# Side-chain replacements in an antibody Fv against ribosomal protein uL29

The target was uL29, a protein of the large ribosomal subunit from *Gluconobacter oxydans*. The site was mostly helical, mixing exposed hydrophobic side chains with lysines and arginines.

Target: MADTYKPADLRAKSEDELNALLLDLKREQINHRFSAATGQSENTSRVKVVRRAVARIKTLAHQSKNRAGAKTSAAKS

Starting Fv: VH: EVQLVQSGAEVKKPGESLKISCKGSGYSFTDDLLGWVRQMPGKGLEWMGIIDPNKGATRYSPSFQGQVTISADKSISTAYLQWSSLKASDTAMYYCARGPGDDEENAFWGQGTLVTVSS VL: DIVMTQSPDSLAVSLGERATINCKSSQSVIYEDDGDVDLAWYQQKPGQPPKLLIYWDFLRPSGVPDRFSGSGSGTDFTLTISSLQAEDVAVYYCQQYLDFDFTFGQGTKVEIK

Every structure and outcome here was computed, not measured. Numbering is sequential along each chain, and antibody residues are marked VH or VL. Each variant was compared with the parent sequence, the best design up to that point.

## VH Asp103Trp / VL Phe100Gln

Predicted affinity decreased. VL Phe100, in CDR-L3, had packed against target Arg33, Phe34 and Ala37, while VH Asp103 only grazed the target. The variant could not be placed reliably, but losing the aromatic ring is a plausible cause.

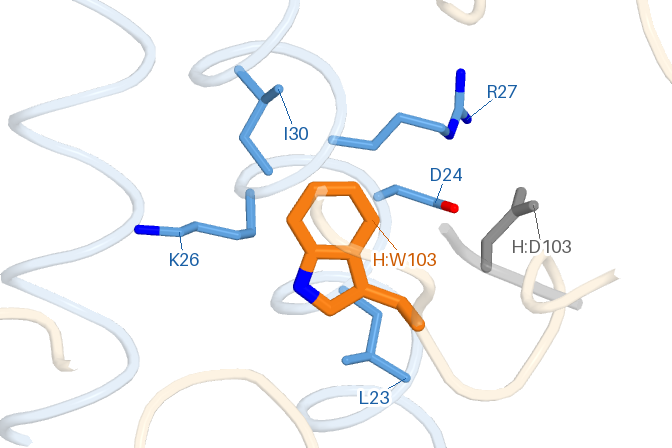
VH Asp103Trp overlaid on the parent pose near target Leu23 and Arg27, with the old side chain gray, the new one orange and target residues blue. In every panel, a dashed line is a polar contact in that particular model; a bond that most other predictions lack is treated as absent in the text.

## VH Arg98Tyr / VL Phe100Arg

This pair reduced predicted binding. It removed a positive charge near target Arg27, but put one at the position facing target Arg33. Any resulting repulsion is conjecture, since the pose was uncertain.

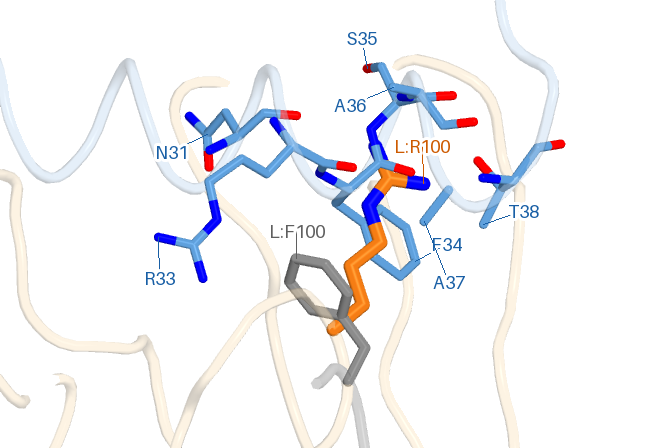
VL Phe100Arg overlaid on the parent pose near target Arg33, Phe34 and Ala37.

## VL Asp34Phe/Phe100Asn

Predicted affinity fell. VL Asp34, in CDR-L1, had lightly touched target Lys26 and Gln29. No dependable pose emerged, though a small amide would be expected to cover target Phe34 less well than a ring.

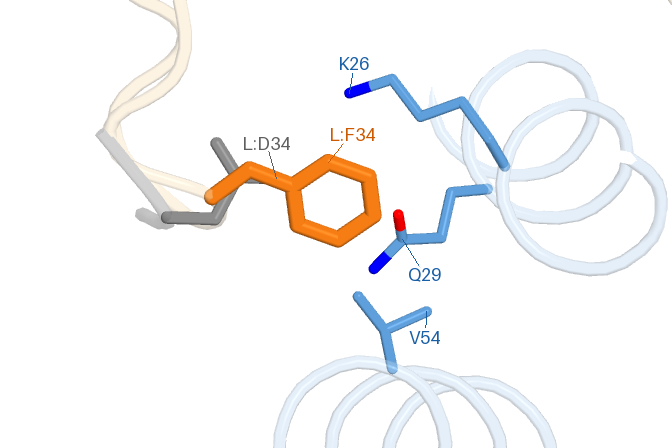
VL Asp34Phe overlaid on the parent pose near target Lys26 and Gln29.

## VL Tyr31Val/Tyr55His

Predicted binding was essentially unchanged. VL Tyr31 had rested on target Arg33, and the framework residue VL Tyr55 on target Leu23. The new contacts could not be established, and the parent sequence was kept.

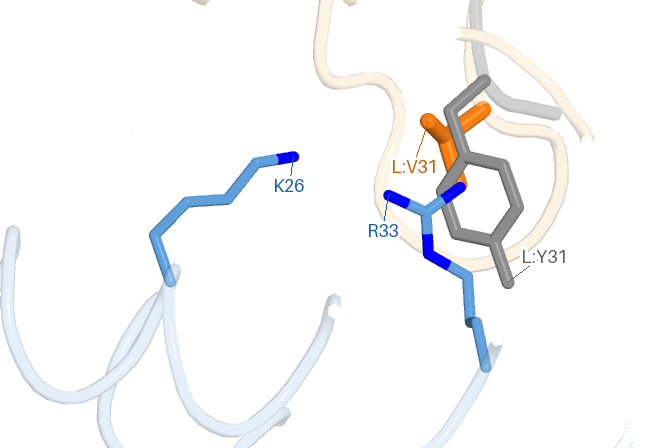
VL Tyr31Val with target Lys26 and Arg33.

## VL Tyr31Gly/Tyr55Thr

These smaller residues left predicted affinity about the same. VL Gly31 made no stable contact, VL Thr55 just brushed target Leu23, and the salt bridge from VL Asp33 to target Arg51 disappeared. Neither tyrosine seemed essential in this background.

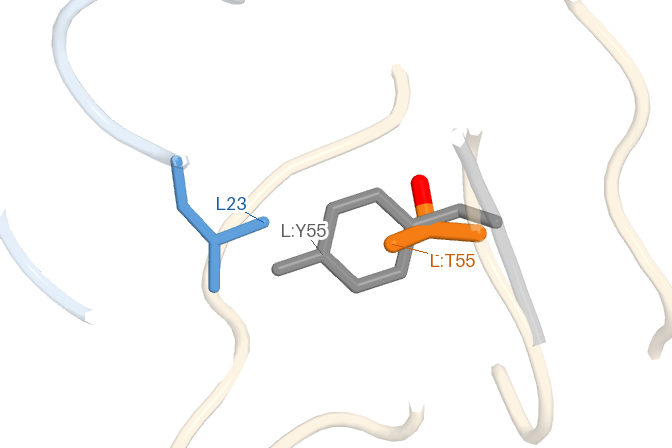
VL Tyr55Thr by target Leu23, with the parent overlaid on the new pose.

## VH Lys55Asp / VL Phe100Asn

Predicted binding was reduced, and the pose was unresolved. VH Lys55, in CDR-H2, had lain against target Gln40. Every variant lacking VL Phe100 had now fared worse, implicating its hydrophobic packing, although it was never replaced alone.

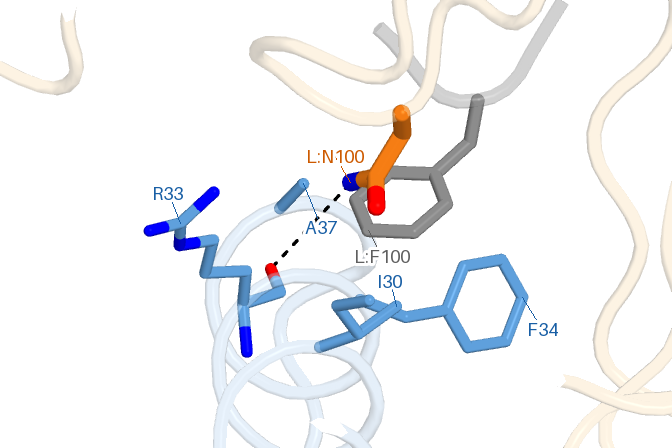
VL Phe100Asn with target Ile30, Arg33, Phe34 and Ala37.

## VH Asp32Tyr / VL Leu59Arg

Predicted affinity increased greatly, and this variant became the parent sequence. In CDR-H1, VH Tyr32 gave up the aspartate's salt bridge to target Arg27 but still packed against it; aromatic rings suit arginine's broad, flat end. In CDR-L2, VL Arg59 hydrogen-bonded to target Asn19, where leucine had made no lasting contact.

The pose also shifted. VH Asp31 gained a backbone hydrogen bond to target Arg27, and VH Arg98 no longer crowded that like charge. VL Phe100 took over packing on target Ile30 from VL Tyr97, while VL Asp33 lost its salt bridge. Either replacement could have driven the gain.

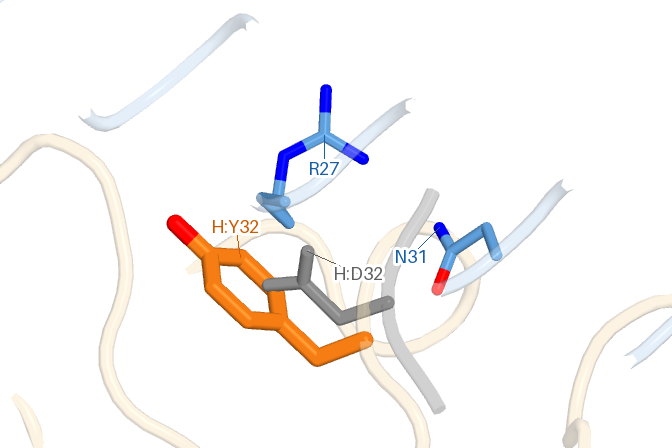
VH Asp32Tyr with target Arg27 and Asn31.

## VH Gly101Ile / VL Tyr31Phe

Predicted affinity dropped sharply. VL Phe31 kept the packing on target Arg33, and VH Ile101, in CDR-H3, reached target Ile30. However, VH Asp31 lost its hydrogen bond to target Asn31, VL Asp38 lost its salt bridge to target Lys26, and VH Glu104 displaced VH Asp102 as the acid near target Asp24. Replacing the flexible glycine may have reshaped the loop.

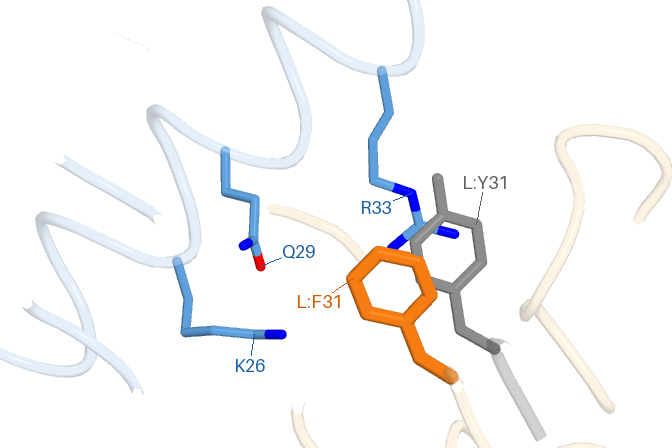
VL Tyr31Phe with target Lys26, Gln29 and Arg33.

## VH Asp31Ser / VL Asp38Glu

Predicted binding improved, and both replacements were carried forward. VH Ser31 preserved the backbone hydrogen bonds to target Arg27 and Asn31, and the longer VL Glu38 preserved the salt bridges to target Lys26 and Arg33. The gains came nearby, as VL Asp33 paired with target Arg51 again and VL Asp34 with target Lys26. The acidic CDR-L1 may have fitted this basic patch better.

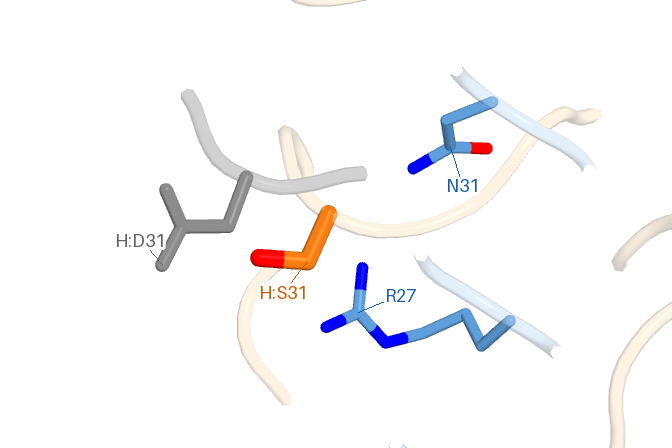
VH Asp31Ser with target Arg27 and Asn31.

## VH Lys55Asn / VL Leu98His

Predicted affinity rose, giving a new parent sequence. VH Asn55 stayed against target Gln40 but lacked the hydrogen bonds that lysine had been making to target Ser35 and Ser41. In CDR-L3, VL His98 formed a backbone hydrogen bond to target Arg33, which leucine had only skimmed in the parent.

Elsewhere, VH Arg59 bonded to the backbone of target Ala37, VL Tyr31 met target Gln29, and VL Asp34 added a salt bridge to target Lys58. Together these perhaps outweighed the losses, which included the contact between VL Trp56 and target Leu22.

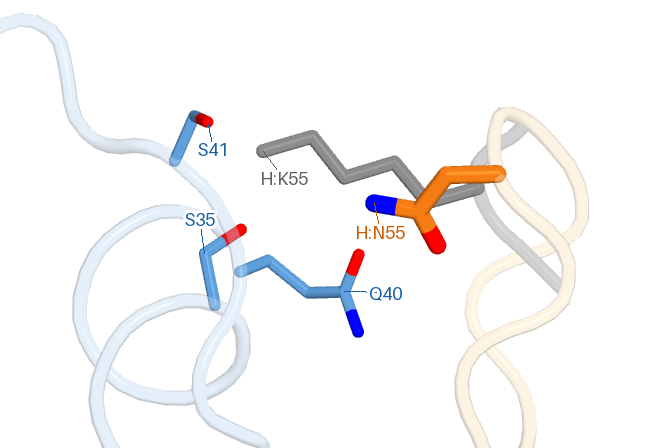
VH Lys55Asn with target Ser35, Gln40 and Ser41.

## VL Phe58Leu/Arg59Gly

Predicted binding hardly moved, so the parent sequence stayed. Neither residue at VL 58 engaged the target, and VL Gly59 abandoned the arginine's contacts with target Asn19 and Leu23. This suggests the arginine was dispensable here, and indirectly points to VH Tyr32 for the earlier gain.

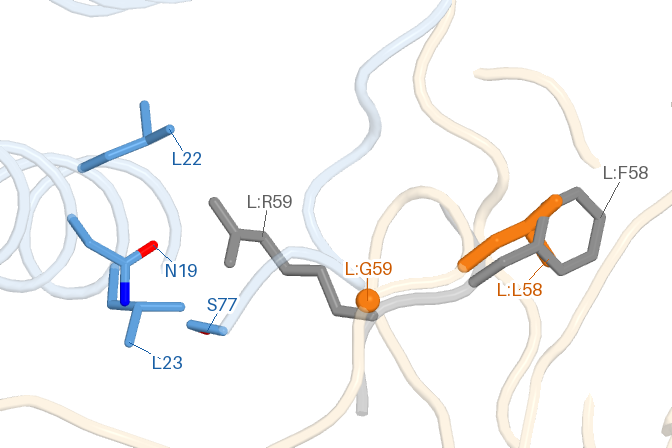
VL Arg59Gly and Phe58Leu with target Asn19, Leu22 and Leu23.

## VH Leu33Asn/Gly101Ala

Predicted binding was greatly reduced. VH Asn33 still touched target Phe34, but offered a polar amide in place of a hydrocarbon. VH Ala101 scarcely reached target Ile30, and VH Arg59 lost its bond to target Ala37. Poorer hydrophobic matching, a stiffer CDR-H3 or both could be responsible.

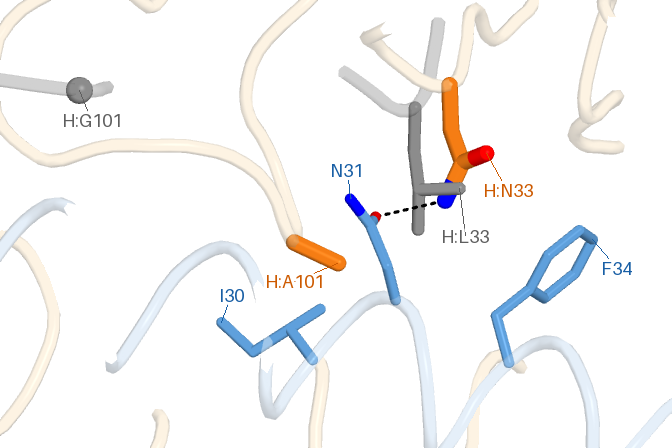
VH Leu33Asn and Gly101Ala with target Ile30, Asn31 and Phe34.

## VH Leu33Phe / VL Arg59Trp

A large decrease in predicted affinity followed. VH Phe33 spread across target Ile30, Asn31 and Phe34, while VL Trp59 packed on target Asn19 and Leu23 without the hydrogen bond. The pose shifted, and bonds from VH Ser31 to target Asn31 and VH Arg59 to target Ala37 broke. The added bulk may have unseated the Fv.

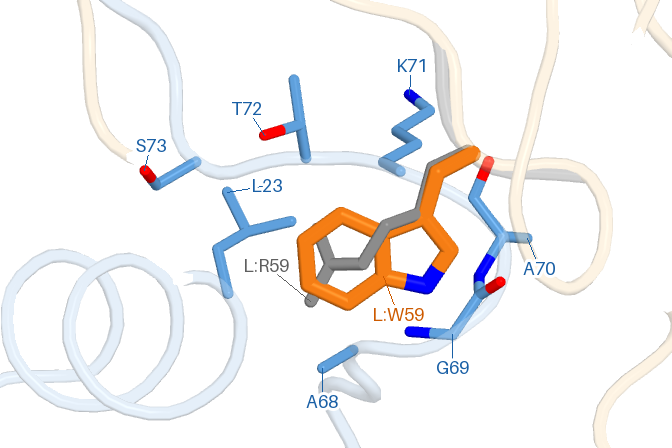
VL Arg59Trp near target Leu23 and Ala68 to Ser73, with the parent overlaid on the new pose.

## VH Asp52Gly / VL Arg59Tyr

Predicted affinity declined. VH Gly52, in CDR-H2, lost most of the aspartate's packing on target Phe34. VL Tyr59 touched target Leu23 but made no bond to Asn19. Since losing that bond had been tolerated before, the gap beside target Phe34 seems the likelier cause.

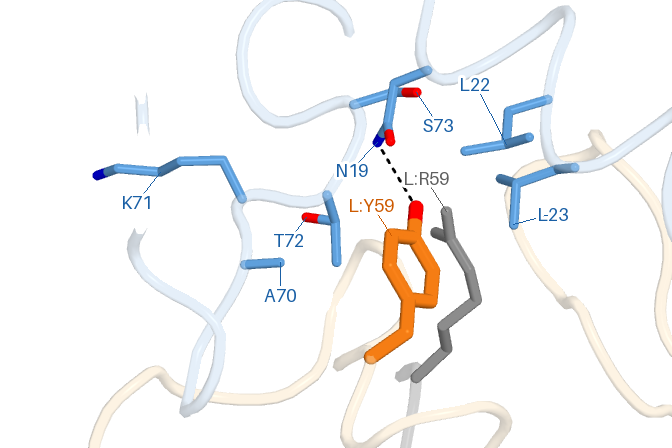
VL Arg59Tyr with target Asn19, Leu22 and Leu23.

## VH Gly101Leu / VL Asp34Arg

Predicted binding was much reduced. VL Arg34 exchanged salt bridges to target Lys26 and Lys58 for a like charge beside Lys58, and VH Leu101 found no stable partner. The pose moved, costing hydrogen bonds to target Arg27 and Ala37. Charge repulsion and the lost glycine may both have contributed.

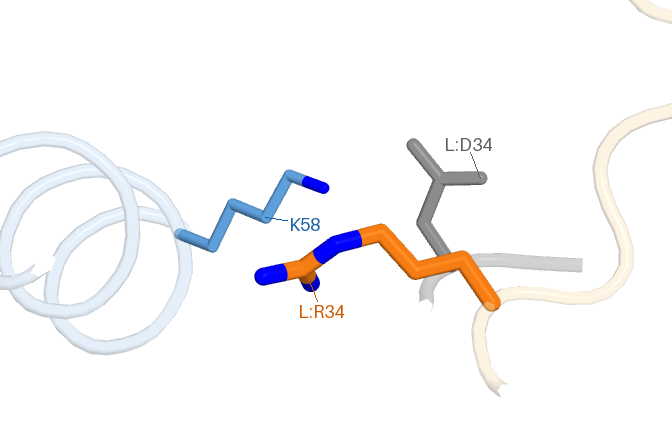
VL Asp34Arg by target Lys58, with the parent overlaid on the new pose.

## The resulting Fv

The best design combined VH Asp31Ser/Asp32Tyr/Lys55Asn with VL Asp38Glu/Leu59Arg/Leu98His. Its predicted affinity was far above that of the starting Fv, with moderate confidence in the modelled interface.

Final sequence: VH: EVQLVQSGAEVKKPGESLKISCKGSGYSFTSYLLGWVRQMPGKGLEWMGIIDPNNGATRYSPSFQGQVTISADKSISTAYLQWSSLKASDTAMYYCARGPGDDEENAFWGQGTLVTVSS VL: DIVMTQSPDSLAVSLGERATINCKSSQSVIYEDDGDVELAWYQQKPGQPPKLLIYWDFRRPSGVPDRFSGSGSGTDFTLTISSLQAEDVAVYYCQQYHDFDFTFGQGTKVEIK

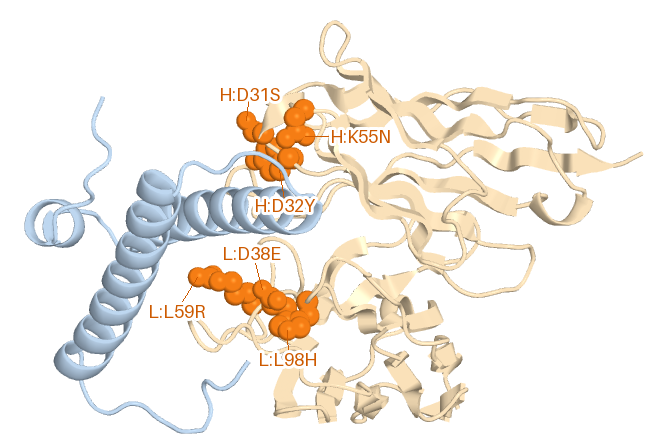
The final complex, with the target pale blue, the Fv pale orange and side chains that differ from the start as orange spheres.

## What uL29 wants from a binder

The predictions favor close packing around target Phe34: an aromatic ring at VL 100, a medium-sized hydrophobic side chain at VH 33, and support from VH Ile50, Asp52 and Arg59. They favor tyrosine at VH 32 against target Arg27, with backbone hydrogen bonds from VH Ser31 and VL His98. Acids at VL 33, 34, 36 and 38 suit target Lys26, Arg33, Arg51 and Lys58. VL Trp56 covers target Leu23, where the neighboring VL 55 and 59 appeared more forgiving.

The predictions disfavor polar or charged replacements at VL 100, a positive charge at VL 34, glycine at VH 52, and polar or bulkier residues at VH 33. They also favor keeping VH Gly101, since each variant that replaced it fared far worse. All replacements came in pairs, so these single-position preferences remain inferences.